# A helical minibinder against a KfrA domain

A lone phenylalanine is the only aromatic residue in this site, a mostly helical surface lined with leucines and bordered by charged side chains. The target is a KfrA N-terminal DNA-binding domain-containing protein from Gammaproteobacteria, and the binder is an 84-residue miniprotein. Every structure and binding outcome here comes from prediction, and nothing has been measured.

Target sequence: MAFVTDNKETILAIIDGWTGKLSYELLAEKLQLELGLKRPPSRFTLPKHDEIKHAFDLKKAELRVKKSVAVEDAQRLFESSDKLSVLLSNLGNDDATIAELIKQVEKLEKENEKLSSESKRLNSQNDMLLERFARWQHNLQRMDNVDLNKLASTIDDGLPAKNR

Starting binder: DDDDDDDDEEEDEEIKEEVISAVKEFIEVAERIVGDDPVEEAYEELEEMKKSEDIFNVLQLAYQILIKALKLILKSLMRRRRNR

Predicted structure:
Amino acid sequence: MAFVTDNKETILAIIDGWTGKLSYELLAEKLQLELGLKRPPSRFTLPKHDEIKHAFDLKKAELRVKKSVAVEDAQRLFESSDKLSVLLSNLGNDDATIAELIKQVEKLEKENEKLSSESKRLNSQNDMLLERFARWQHNLQRMDNVDLNKLASTIDDGLPAKNR
Amino acid sequence: DDDDDDDDEEEDEEIKEEVISAVKEFIEVAERIVGDDPVEEAYEELEEMKKSEDIFNVLQLAYQILIKALKLILKSLMRRRRNR
């Protein structure tokens, strides 16, 4: 309990910069390494803290979207690689081969720009959601008597994307 | 059930390894066409891909390597065409 409270900002920073697979076990191991602990904190203790659980869940959702985009882009990259291998196996100096290779360069440049654009969009969305949560948390810490049942509607913020 | 309920770690590493393999094979093809020296940078960038934990960065590097290698091949082909 005190460990999480004393290190909350460090834990949130590690979650925010996380790449790849995210789990509470991996987060606990990372915390052990970053903080020089003899043992990792319990993976069951971390999610009991609402702020950590919220940041973790948001980051996991972000990483899932990034993975979905990455799977689609990897498939297109594999298709391009196979097509290029065929073209290069029959490599000639004729105009048709050169024109097709130029077309493939343009296709790859467009795919790279699309990936870069999606990465920027996801980062902006994540930054905006984290700012909203930080303001909500700040306001809660200044409240003397918070009724969690009445606060539920402000946590939901009433957006139609949430299904109840 | 908000625990480690996700087993996609193996899929992430599999995708990364497949991307690295495809790029490496393509660099090897380019090397056969344009020689070792022009592709040295491409091999260095491949090693950067292996170090990255961000799948978007891995894919962006992969596209950049393929694009650079293709441009080297095109330059070589267009030079050979003008000489022959």

The binder's first helix lies against that phenylalanine, Phe78, while its third helix runs along the target's hydrophobic surface. Each variant is compared with the parent, the best design so far.

## Aspartate 2 to asparagine, phenylalanine 56 to histidine

The binder's Asp2 has no steady contact, whereas its Phe56 packs against the target's Lys66, Val69, Leu115, Ser119 and Leu122. Together, the mutations are predicted to disfavor binding. Asn2 remains free, and His56 keeps only Leu115. A smaller, polar ring probably suits this largely nonpolar patch less well.

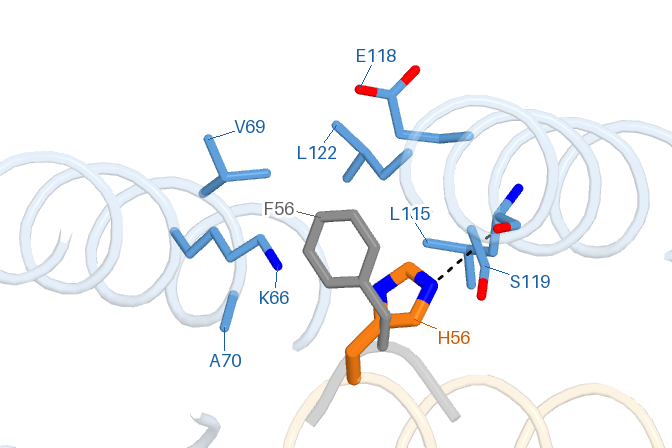
Phenylalanine 56 to histidine near target Lys66, Val69 and Leu115, with the old side chain gray, the new one orange and target residues blue. The close-ups each come from a single predicted structure, whose polar contacts are dashed; the text goes by what most predictions agree on, which may be fewer bonds.

## Aspartate 12 to glutamine, leucine 74 to isoleucine

Asp12 forms a salt bridge with the target's Lys67, and Leu74 sits against its Ile98, Leu101 and Ile102. For this pair, the model expects binding to rise, and the variant becomes the parent.

Gln12 only grazes the target, and Ile74 loses Ile98, so the local contacts do not explain the gain. Elsewhere, binder Asp5 and Asp54 gain salt bridges to target Arg64 and Lys66, respectively, which may help. Neither mutation can be credited alone.

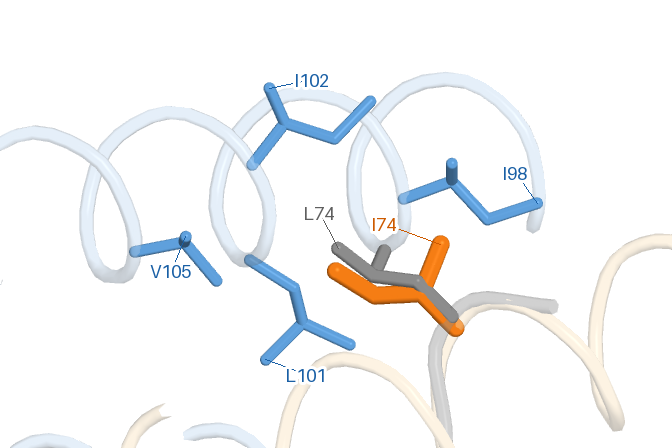
Leucine 74 to isoleucine beside target Ile98, Leu101, Ile102 and Val105.

## Valine 19 to isoleucine, phenylalanine 56 to histidine

Val19, in the first helix, touches the target's Phe78, and Phe56 now reaches target Glu118 as well. After these mutations, the binder is predicted to hold on more loosely than the parent. Ile19 adds target Ala74 and Leu77, but His56 merely brushes Lys66 and Val69. That lost packing plausibly outweighs the addition.

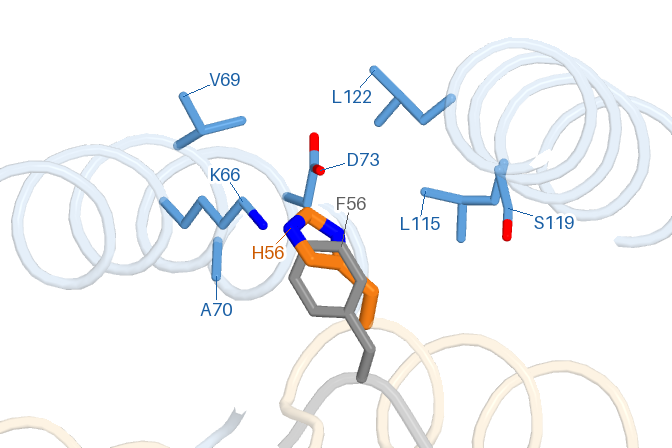
Phenylalanine 56 to histidine, with target Lys66, Val69, Leu115 and Leu122.

## Alanine 22 to arginine, phenylalanine 56 to leucine

Ala22 also rests on the target's Phe78, while Phe56 spans the patch from Lys66 to Leu122. The combination has a neutral predicted influence on binding, and the parent stays.

Arg22 hydrogen-bonds to the Phe78 backbone and pairs with target Asp82. Leu56 packs on Lys66, Val69, Ala70 and Ser119 but misses Leu115, Glu118 and Leu122. Either the arginine offsets a loss, or leucine is an adequate substitute.

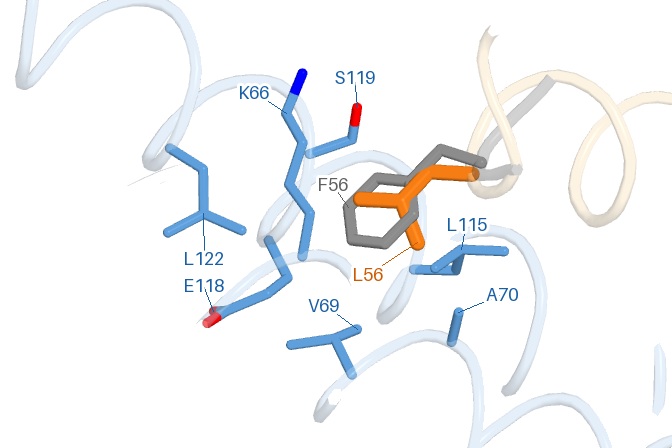
Phenylalanine 56 to leucine among target Lys66, Val69, Ala70 and Ser119.

## Aspartate 54 to arginine, isoleucine 67 to alanine

The loop residue Asp54 touches target Thr19 and pairs with Lys66, while the binder's Ile67 packs on target Leu108 and Glu109. Here the model expects binding to fall. Arg54 makes no steady contact, and Ala67 retains only Leu108. Placing a positive charge near a lysine and trimming a hydrophobic side chain could both contribute.

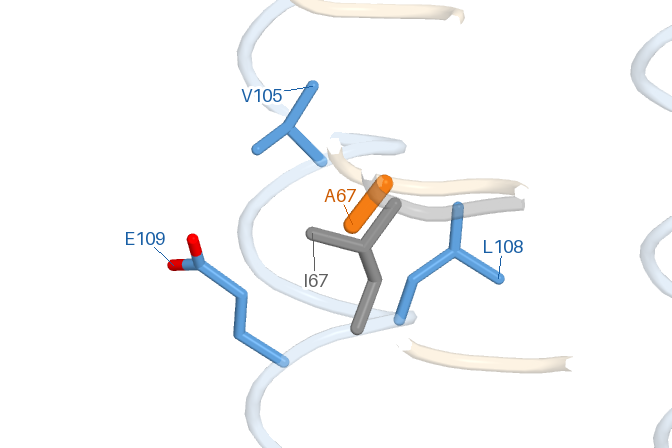
Isoleucine 67 to alanine opposite target Val105, Leu108 and Glu109.

## Aspartate 1 to serine, phenylalanine 56 to histidine

Asp1 has no stable partner, and Phe56 occupies its usual patch. The modelled variant grips the target less tightly than the parent. Ser1 is also free, while His56 contacts only target Lys66, including a hydrogen bond to its backbone. The histidine is the likelier cause, since one polar bond seems a poor exchange for broad packing.

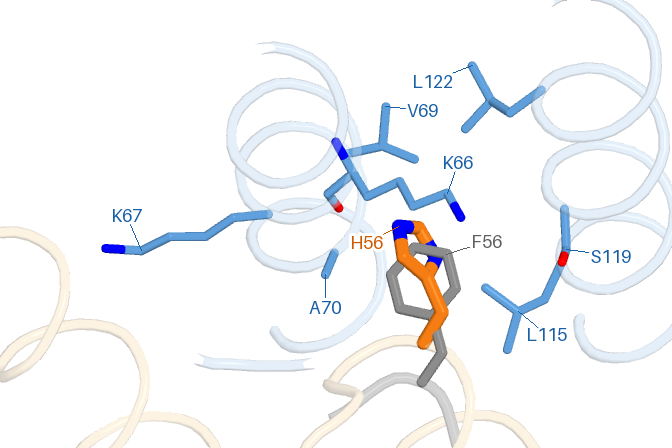
Phenylalanine 56 to histidine near target Lys66, Lys67, Val69 and Ala70.

## Phenylalanine 56 to tryptophan

This time only Phe56, which links the target's Val69 and Leu115 regions, changes. The mutation is predicted to disfavor binding. Trp56 keeps most contacts but loses Leu122, and the salt bridge from binder Asp54 to target Lys66 disappears. The larger ring may fit less snugly.

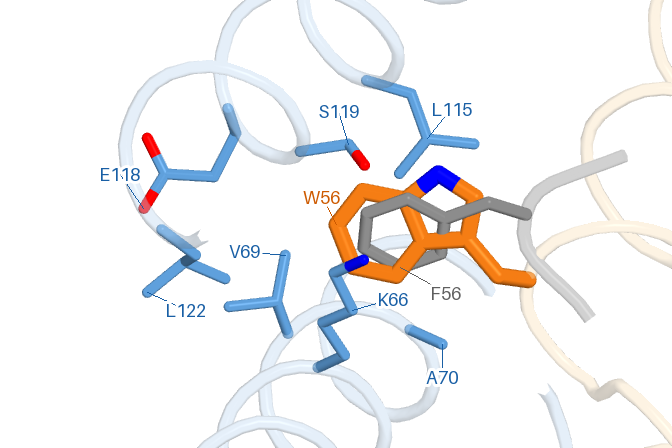
Phenylalanine 56 to tryptophan among target Val69, Leu115, Glu118 and Leu122.

## Tyrosine 63 to proline

Tyr63, in the third helix, hydrogen-bonds to the target's Asp73 and packs on Leu77, Leu108, Glu111 and Asn112. The model expects binding to fall sharply. No reliable bound arrangement emerges, so new contacts cannot be read. Proline removes the ring and lacks the backbone NH a helix needs, so it probably disrupts both packing and shape.

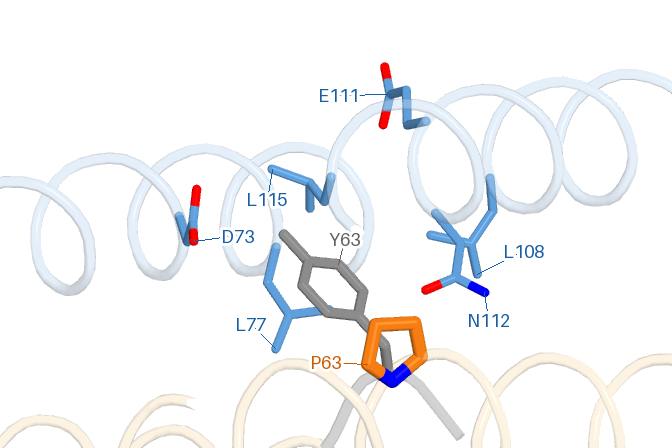
Tyrosine 63 to proline, with target Asp73, Leu77, Leu108 and Asn112.

## Aspartate 8 to tryptophan

Asp8, in the first helix, forms salt bridges with the target's Arg64 and Lys67. After the mutation, the binder is predicted to hold on about as tightly as the parent, which is retained. Trp8 packs against the same two residues. Contact with their long side chains may replace the lost charge pairing.

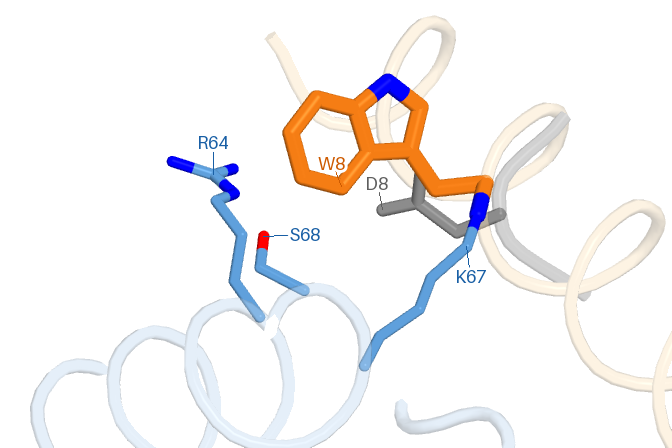
Aspartate 8 to tryptophan beside target Arg64, Lys67 and Ser68.

## Leucine 59 to alanine, isoleucine 67 to valine

Leu59 sits among the target's Ala70, Ala74 and Leu115, and Ile67 meets Leu108 and Glu109. These mutations strongly disfavor binding in the prediction. Val67 keeps both partners, but Ala59 scarcely reaches the target. A gap at position 59 is the likelier explanation, although the mutations are not separated.

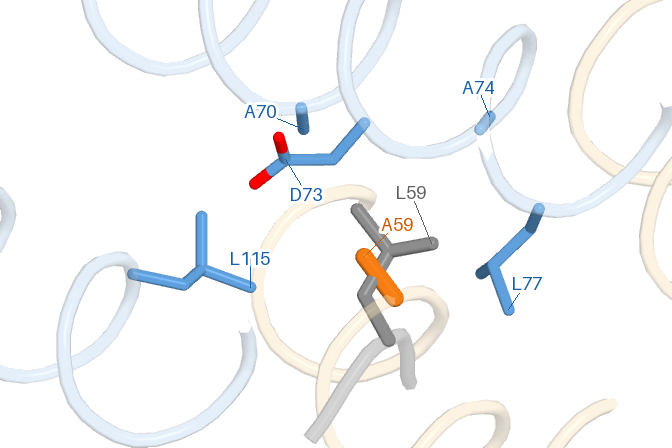
Leucine 59 to alanine facing target Ala70, Ala74, Leu77 and Leu115.

## Phenylalanine 56 to tyrosine, isoleucine 67 to leucine

Phe56 covers the target patch around Val69 and Leu115, and Ile67 lies against Leu108 and Glu109. For this pair, the model expects a large drop in binding.

Tyr56 loses target Lys66 and Leu122, while Leu67 adds Val105. Binder Tyr63 also switches its hydrogen bond from Asp73 to Glu111. The helix may be seated differently, but these contacts do not fully explain so large a loss.

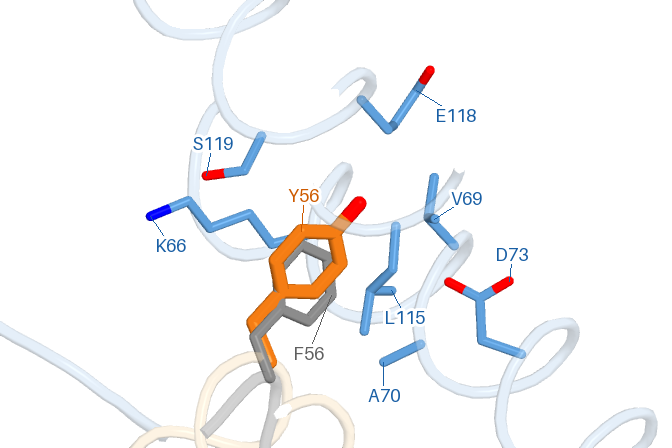
Phenylalanine 56 to tyrosine near target Val69, Leu115, Glu118 and Ser119.

## Phenylalanine 56 to histidine, leucine 59 to isoleucine

Phe56 and Leu59, one turn apart, both touch the target's Leu115. With both replaced, the predicted hold is looser than the parent's. His56 contacts target Lys66, Val69 and Ala70, and Ile59 contacts Ala70, Asp73 and Ala74. Neither reaches Leu115, suggesting that one side of the interface has lost support.

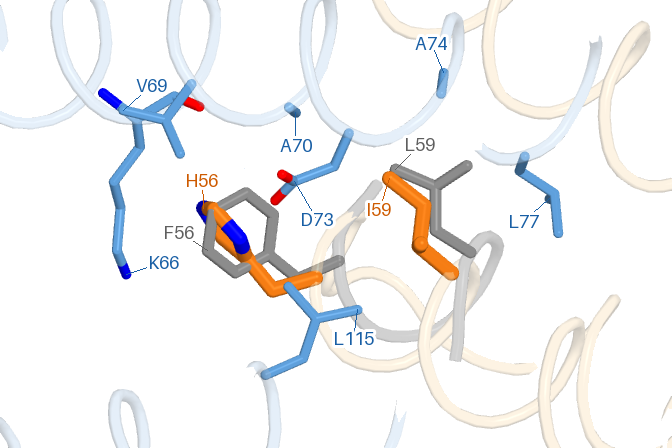
Phenylalanine 56 to histidine and leucine 59 to isoleucine, with target Val69, Ala70, Ala74 and Leu115.

## Leucine 66 to methionine

The binder's Leu66, in the third helix, packs only on the target's Leu77. This mutation is predicted to favor binding, and the variant becomes the parent. Met66 keeps Leu77 and adds Ser81 and Leu108, probably because its longer, flexible chain fills space that leucine cannot reach. A backbone hydrogen bond also appears between binder Glu53 and target Gly20.

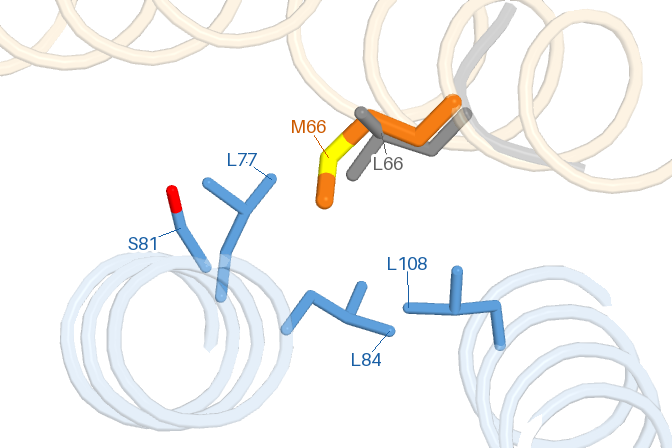
Leucine 66 to methionine among target Leu77, Ser81, Leu84 and Leu108.

## Tyrosine 63 to threonine, arginine 84 to glutamate

Tyr63 hydrogen-bonds to target Asp73 amid extensive packing, and the terminal Arg84 hydrogen-bonds to target Asn93. The model expects binding to decline. Thr63 touches only Leu108 and Asn112, and Glu84 hardly meets Asn93. Threonine has a hydroxyl but seems too short to stand in for tyrosine, though either mutation may contribute.

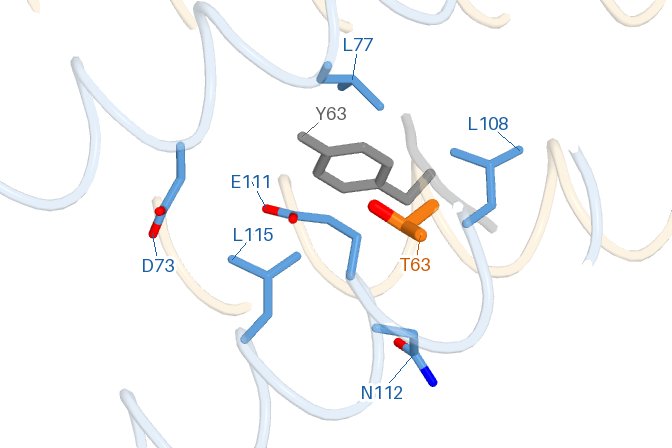
Tyrosine 63 to threonine opposite target Asp73, Leu77, Leu108 and Asn112.

## Glutamine 12 to asparagine, glutamine 64 to methionine

Gln12 lightly touches the target's Gly20 and Lys67, and Gln64 grazes its Asn112. The variant is predicted to hold on more loosely than the parent. Both new side chains remain marginal and explain little. Elsewhere, binder Asp8 loses its salt bridge to Arg64, and Glu53 loses its bond to Gly20.

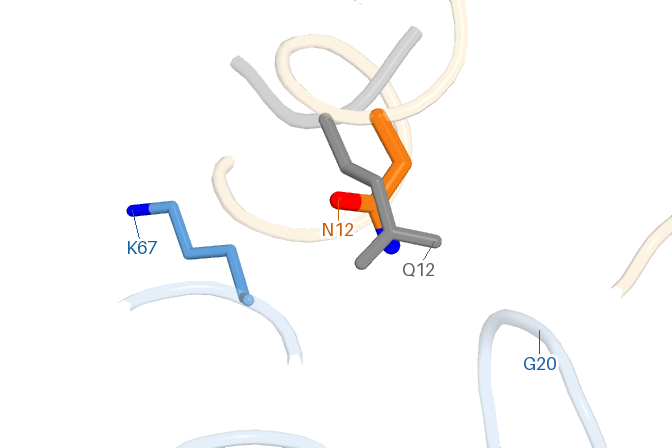
Glutamine 12 to asparagine beside target Gly20 and Lys67.

## Tyrosine 63 to phenylalanine, arginine 84 to histidine

Tyr63 and Arg84 hydrogen-bond to the target's Asp73 and Asn93, respectively. Replacing both disfavors binding in the model. Phe63 preserves most of the packing but has no hydroxyl for Asp73, and His84 makes no steady contact. The lost hydrogen bonds are a plausible cause, though their separate contributions are unknown.

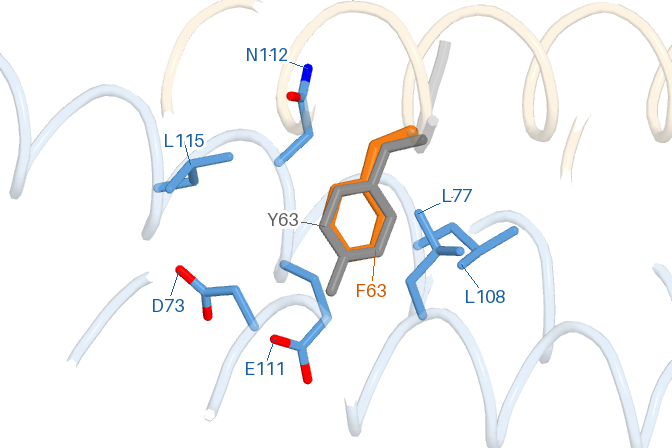
Tyrosine 63 to phenylalanine among target Asp73, Leu77, Leu108 and Glu111.

## The final design

The best design carries aspartate 12 to glutamine, leucine 74 to isoleucine and leucine 66 to methionine. It is predicted to bind far better than the starting design, with a confidently modelled interface.

Final binder: DDDDDDDDEEEQEEIKEEVISAVKEFIEVAERIVGDDPVEEAYEELEEMKKSEDIFNVLQLAYQIMIKALKLIIKSLMRRRRNR

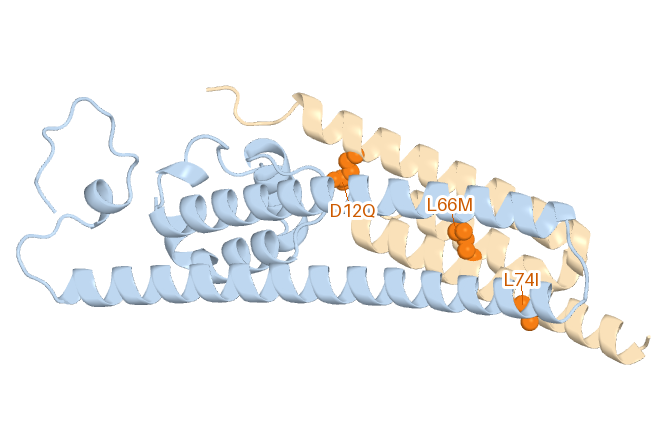
The final complex, with the target pale blue, the binder pale orange and side chains that differ from the start as orange spheres.

## What this target wants

The predictions favor a well-fitted hydrophobic face on the binder's third helix. Phenylalanine suits position 56, leucine 59, tyrosine 63 and isoleucine 67, although much of this evidence comes from paired mutations. Tyr63 combines ring packing with a hydrogen bond to target Asp73. Methionine at 66, linking target Leu77 and Leu108, is the one improvement isolated to a single mutation.

Binder Leu70, Ile74 and Leu77 extend that face, while the first helix covers target Phe78 and Leu88. At the edges, acidic binder residues meet the target's lysines and Arg64, but not every salt bridge is needed: position 8 tolerates tryptophan, and the best design has glutamine at 12.

The predictions argue against proline at 63 and tryptophan at 56. With less certainty, they also discourage histidine or tyrosine at 56, a positive charge at 54, and smaller side chains at 59, 63 or 67.